Side-chain substitutions in a minibinder against the KH-like domain of Der

An arginine projecting from a short helix, met by two acidic side chains of the binder, was the most distinctive residue of the site. The target was the KH-like domain of the GTPase Der from Brucella suis biovar 1, and the binder was a 90-residue minibinder. All structures and binding outcomes described here were computed, and none was measured in an assay.

Target sequence: RRISTGRLNRWLEGVIAHQPPPAVSGRRLKVKYMTQVKTRPPGFVVSCSRPDAMPQSYVRYLINGLRETFDMPGVPIRLSLRTSD

Starting binder sequence: GYSKRELEDLGYEVVDLAIEEYEEEMVRAILEGRAKEAKKEFLRIVEKYAELNKARFRRMGVSEEEIEKVRAFALGQSKNYFDDVKAFNQ

Predicted starting complex, target first:
């Protein structure tokens, strides 16, 4: 039911390496790790350097990737961002 | 020896065992305003599984230095996990 922490973060590592978030105001956003915080519906928190600067298109990209990789077609997924301090 | 990635995978196994054991009570404790207690207990459970798995790691040929790296990684990821769960539920 829950995606293992290892699978989730290995997936995230690959996603970031292939397609990092676009730079905002000339500075790159650093994505550190992701946590699944809820299972019904699936909910995730992404810890990054500047949550408020993350483009909505990249958030949708992560959500679509989660659906595809972890076989959740049509599942409502909630993803929120926070600073990892 | 084992690569950094392989040692991290072992650390994730330790974290996931602790989550399986304590996640339900962790969330309950956070919602009841006992987050500090829940964090200490979660990290204690992570330490328990790190210790319980040492015999298996030694049979796999993981050195004592590498076993300590697995433990340290597991504790770091467990703190990250807890902080996110706490933030989500508050």
């Amino acid at each position: 039911r829950r995606i293992s922490t290892g699978r989730l973060n290995r997936w995230l590592e690959g996603v970031i390496a292939h397609q990092p978030p676009p730079a905002v105001s000339g500075r790159r956003l650093k994505v550190k790790y992701m946590t699944q915080v809820k299972t019904r519906p699936p909910g995730f928190v992404v810890s990054c350097s500047r949550p408020d600067a993350m483009p909505q298109s990249y958030v949708r990209y992560l959500i679509n990737g989660l659906r595809e990789t972890f076989d959740m077609p049509g599942v409502p997924i909630r993803l929120s961002l926070r600073t990892s301090d | 020896g084992y690569s950094k990635r392989e040692l991290e995978d072992l650390g994730y196994e330790v974290v996931d065992l602790a989550i399986e054991e304590y996640e339900e009570e962790m969330v309950r404790a956070i919602l009841e305003g006992r987050a500090k207690e829940a964090k200490k207990e979660f990290l204690r459970i992570v330490e328990k599984y790190a210790e319980l798995n040492k015999a298996r790691f030694r049979r796999m040929g993981v050195s004592e230095e590498e076993i300590e790296k697995v433990r340290a990684f597991a504790l770091g990821q467990s703190k990250n996990y807890f902080d996110d769960v706490k933030a989500f539920n508050q």

In the starting model, Glu8 and Asp9 of binder helix 1 paired with that arginine, target Arg10, while binder Tyr12 lay against target Thr5, Gly6 and Asn9. Binder helix 3 crossed the target's strands at Tyr33, Thr35, Val37, Val45 and Arg82. Each variant was made from, and compared with, the best design up to that point, termed the current lead.

(1) Substitution of glutamate 23 to phenylalanine, in binder helix 1, was examined first, and predicted binding was enhanced by it. Glu23 had formed a salt bridge with target Arg2, whereas Phe23 rested against the same residue. An aromatic ring can lie along an arginine side chain, which may have suited this setting better than an exposed ion pair. The variant became the current lead.

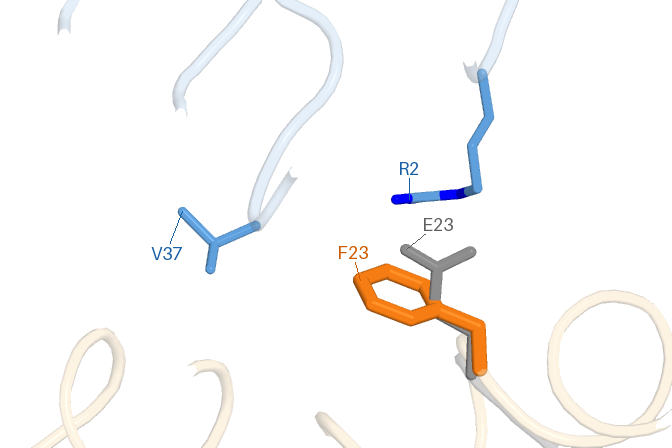
Glutamate 23 to phenylalanine beside target Arg2 and Val37, with the old side chain in gray, the new one in orange and target residues in blue. The close-ups each come from a single predicted structure, whose polar contacts are dashed; the text goes by what most predictions agree on, which may be fewer bonds.

(2) When aspartate 84 to lysine was introduced in helix 3, the computed verdict for binding was severe impairment. Lys84 still touched target Thr35 and Val45, but lacked the aspartate's hydrogen bond to Thr35 and salt bridge to target Arg82. Binder Ala87 also lost contact with Arg82. Placing a positive charge near that arginine probably contributed, and the substitution was dropped.

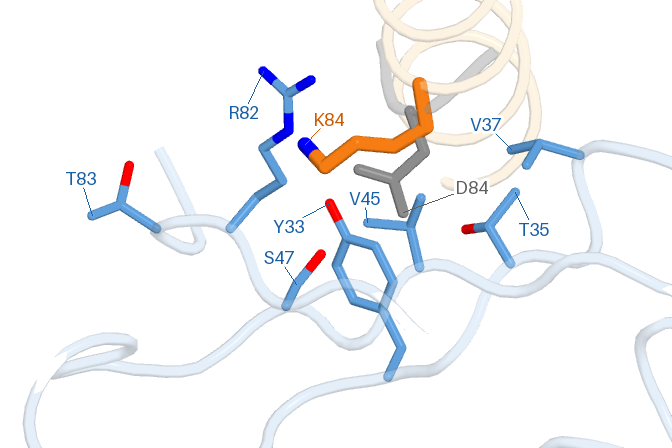
Aspartate 84 to lysine, with target Thr35, Val45 and Arg82.

(3) With aspartate 84 to isoleucine, the binder was expected to bind less tightly. Ile84 lay against target Thr35, Val45 and Arg82 without either polar bond, and binder Ala87 again parted from Arg82. The branched side chain may have fitted this helical position poorly. Aspartate was retained.

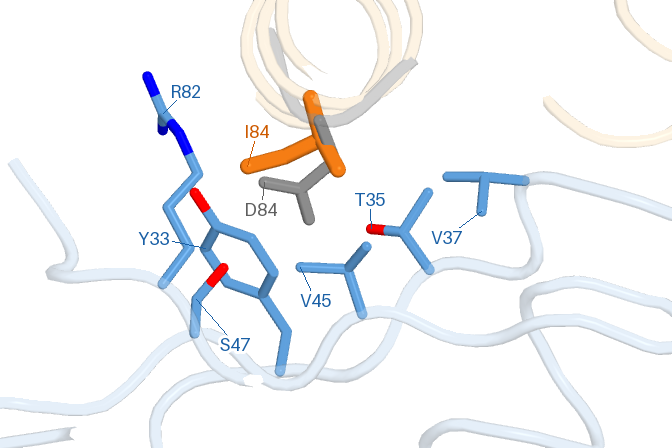
Aspartate 84 to isoleucine among target Tyr33, Thr35, Val45 and Arg82.

(4) For aspartate 16 to asparagine, in helix 1, predicted affinity declined steeply from the current lead. Asp16 had nestled against target Ser4 and Thr5, hydrogen bonding to the Thr5 side chain and the backbone of Thr5 and Gly6. The variant could not be placed reliably on the target, so its contacts were unknown. A carboxylate suits the free backbone NH groups at the start of a helix, and a neutral amide was presumably a poor replacement. The lead was unchanged.

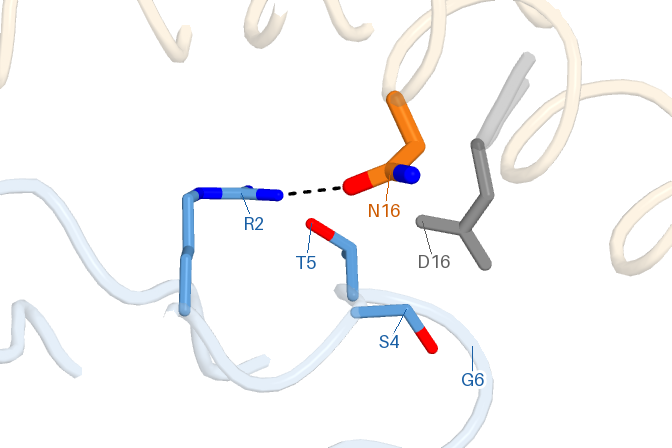
Aspartate 16 to asparagine, with target Arg2, Ser4, Thr5 and Gly6.

(5) The variant carrying tyrosine 81 to histidine, in helix 3, behaved in the model as a compromised binder. His81 kept contact with target Thr35 but lacked the tyrosine's hydrogen bond to target Arg2. New contacts from binder Asp84 to target Ser47 and binder Val85 to target Val37 apparently did not compensate, and the variant was set aside.

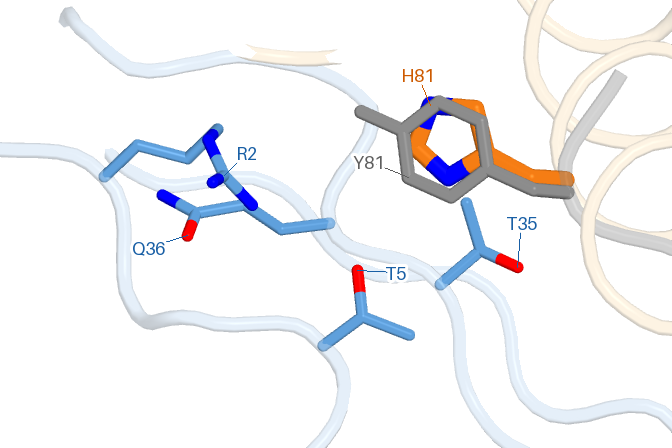
Tyrosine 81 to histidine near target Arg2, Thr5, Thr35 and Gln36.

(6) Arginine 5 to histidine in helix 1 and glutamine 77 to phenylalanine in helix 3 were examined together, and modelled binding was slightly enhanced. His5 exchanged a salt bridge with target Glu13 for a hydrogen bond, and stayed against target Arg10 without the former like-charge proximity. Gln77 had made no lasting contact, whereas Phe77 covered target Thr5, Tyr33 and Thr35. Reduced repulsion, added packing or both could have helped, as this variant did not separate them. Both substitutions were carried forward.

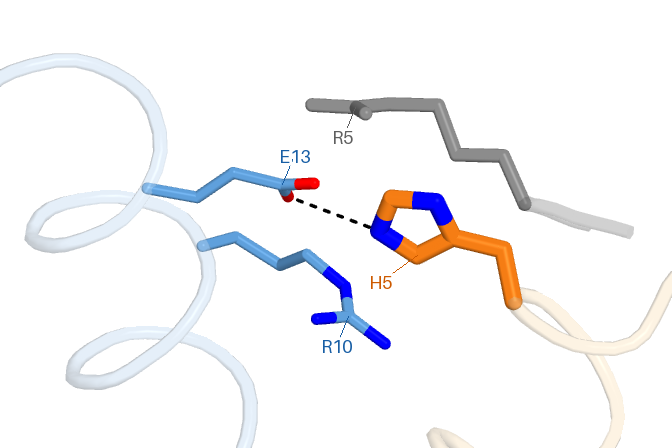
Arginine 5 to histidine beside target Arg10 and Glu13.

(7) When aspartate 84 to tryptophan was introduced, the predicted verdict was essentially no change. The bonds to target Thr35 and Arg82 gave way to broad contact with target Tyr33, Thr35, Val45, Arg82 and Ser84, while binder His5 and Glu8 lost interactions with target Arg10. Gains and losses may have cancelled, and the current lead stood.

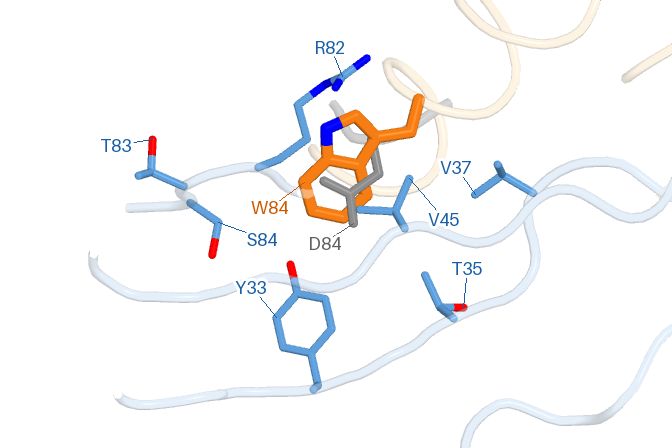
Aspartate 84 to tryptophan, with target Tyr33, Thr35, Val45, Arg82 and Ser84.

(8) With tyrosine 81 to histidine, now in the lead containing His5 and Phe77, the binder was expected to bind more tightly. Tyr81 had hydrogen bonded to target Arg2 and the backbone of target Gln36. His81 instead bonded to target Thr35, replacing binder Asp84 in that role, and binder Glu20 gained a salt bridge with Arg2. The reversal from variant 5 suggested that neighbouring Phe77 might favor the smaller ring, although this was not isolated. The variant became the current lead.

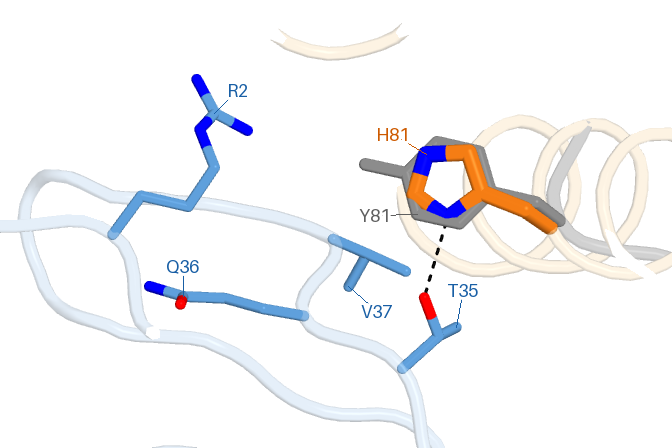
Tyrosine 81 to histidine near target Arg2, Thr35, Gln36 and Val37.

(9) For asparagine 89 to tyrosine, at the end of helix 3, computed affinity improved slightly over the current lead. Asn89 had no consistent partner, but Tyr89 hydrogen bonded to the backbone of target Val37 and leaned on target Lys38. Its greater reach probably extended the edge of the interface, and it was kept.

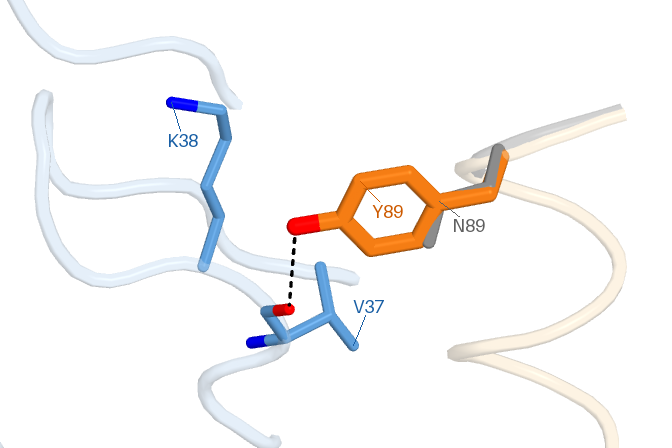
Asparagine 89 to tyrosine beside target Val37 and Lys38.

(10) The aspartate 84 to alanine variant behaved in the model as roughly equivalent to the current lead. Ala84 touched only target Val45, giving up contact with target Thr35, a hydrogen bond to Tyr33 and the salt bridge to Arg82. That bridge thus appeared dispensable in this lead, so its loss alone might not explain the lysine and isoleucine results. Alanine was not adopted.

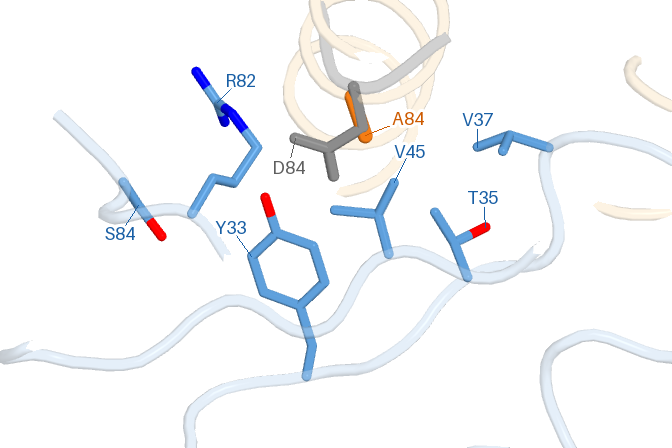
Aspartate 84 to alanine, with target Tyr33, Thr35, Val45 and Arg82.

(11) Phenylalanine 23 to asparagine was examined, and predicted binding was largely unaffected. Phe23 by then lay across target Arg2, Val37, Lys38 and Thr39, whereas Asn23 only grazed Arg2 and Val37. The contacts did not explain why this loss cost so little. The lead kept phenylalanine.

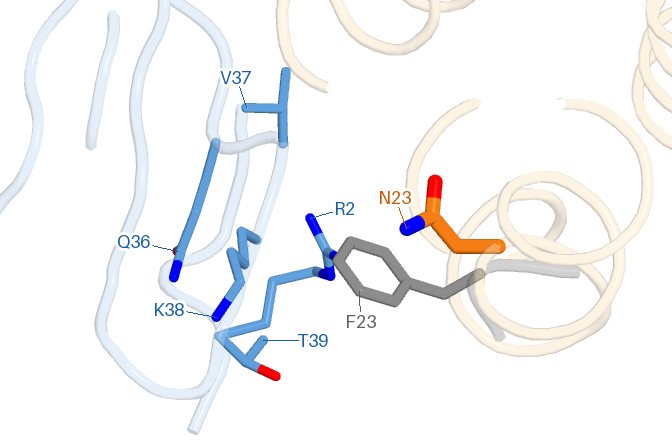
Phenylalanine 23 to asparagine near target Arg2, Val37, Lys38 and Thr39.

(12) When phenylalanine 23 to glutamate and aspartate 84 to alanine were introduced together, the computed verdict was no appreciable change. Glu23 merely brushed target Gln36 and Val37, without recovering its original bridge to target Arg2, and Ala84 again touched only target Val45. The early advantage of phenylalanine may have faded as other contacts accumulated. Neither substitution was retained.

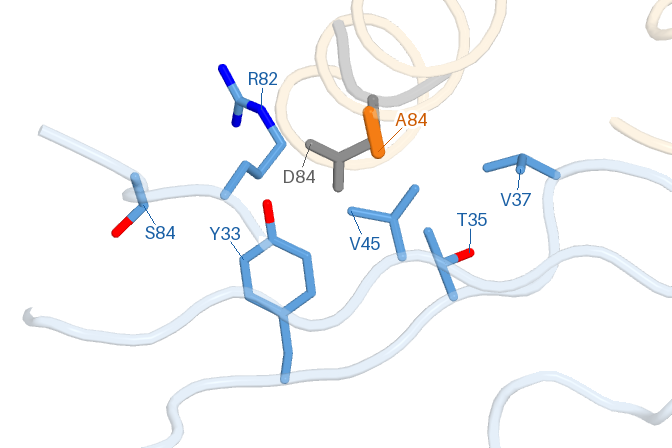
Aspartate 84 to alanine among target Tyr33, Thr35, Val37, Val45 and Arg82.

(13) With histidine 5 to arginine, the binder was expected to bind less tightly. Binder Arg5 regained its salt bridge with target Glu13, but again placed a positive charge beside target Arg10, to which His5 had made an additional hydrogen bond. Binder Asp16 and Phe23 also lost some contacts. Repulsion plausibly outweighed the restored bridge. This reversion indicated that histidine contributed on its own in this lead, and it stayed.

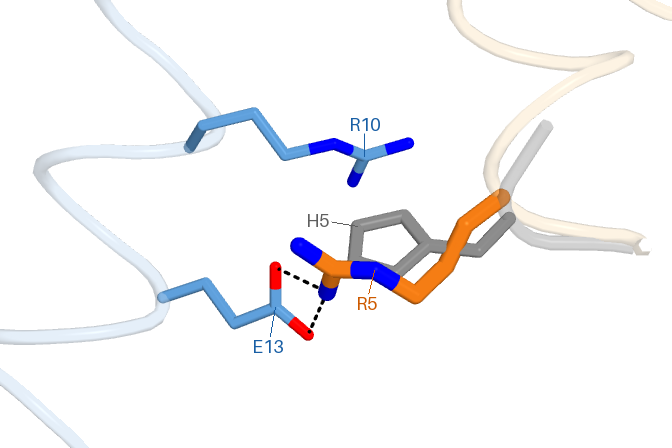
Histidine 5 to arginine beside target Arg10 and Glu13.

(14) For phenylalanine 23 to methionine, predicted affinity showed no real departure from the current lead. Of the ring's partners, Met23 kept only target Val37, and binder Tyr89 lost its bond to that residue's backbone. As with asparagine and glutamate, the position appeared tolerant in this background, and the lead was unchanged.

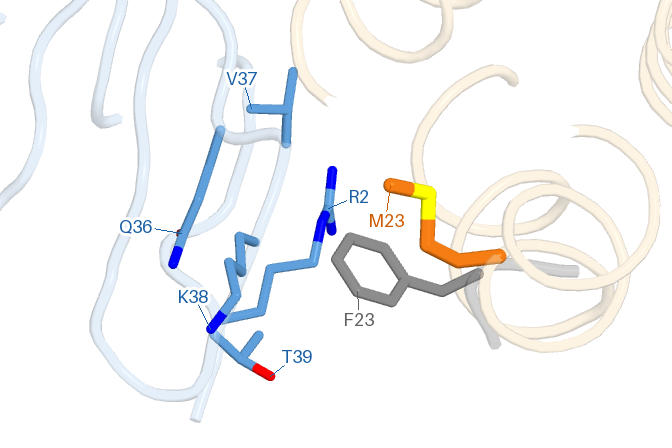
Phenylalanine 23 to methionine near target Arg2, Val37, Lys38 and Thr39.

The best design overall was variant 9, which carried His5, Phe23, Phe77, His81 and Tyr89. It was predicted to bind far better than the starting design, and its interface was modelled with confidence.

Final binder sequence: GYSKHELEDLGYEVVDLAIEEYFEEMVRAILEGRAKEAKKEFLRIVEKYAELNKARFRRMGVSEEEIEKVRAFALGFSKNHFDDVKAFYQ

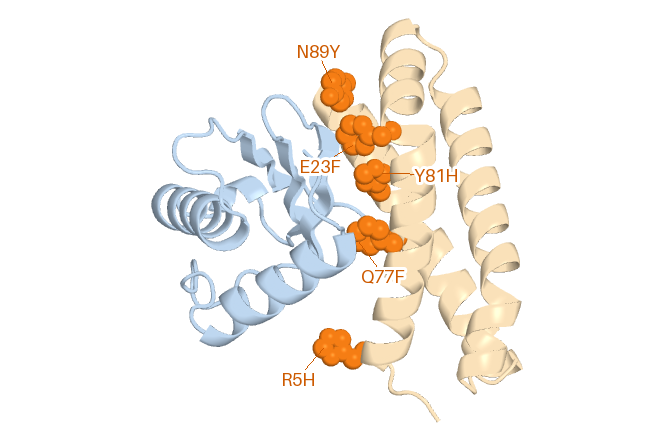
The final complex, with the target in pale blue, the binder in pale orange and side chains that differ from the start as orange spheres.

On binder helix 1, the predictions favored aspartate at position 16 against the start of the target helix, where even asparagine was very costly. Near target Arg10 they preferred histidine to arginine at position 5, alongside Glu8, Asp9 and Tyr12, which made contacts but were never varied. Phenylalanine at position 23 helped initially but was later replaceable.

On binder helix 3, they favored aromatic side chains over the target's strands: Phe77, introduced only jointly with His5; the unvaried Phe88; and, modestly, Tyr89. Histidine at position 81, bonded to target Thr35, was preferred only once His5 and Phe77 were present. Position 84 accepted aspartate, tryptophan or alanine in later leads, although isoleucine was disfavored in an earlier one. Besides the loss of the Asp16 carboxylate, the predictions most clearly discouraged positive side chains beside target Arg10 or Arg82.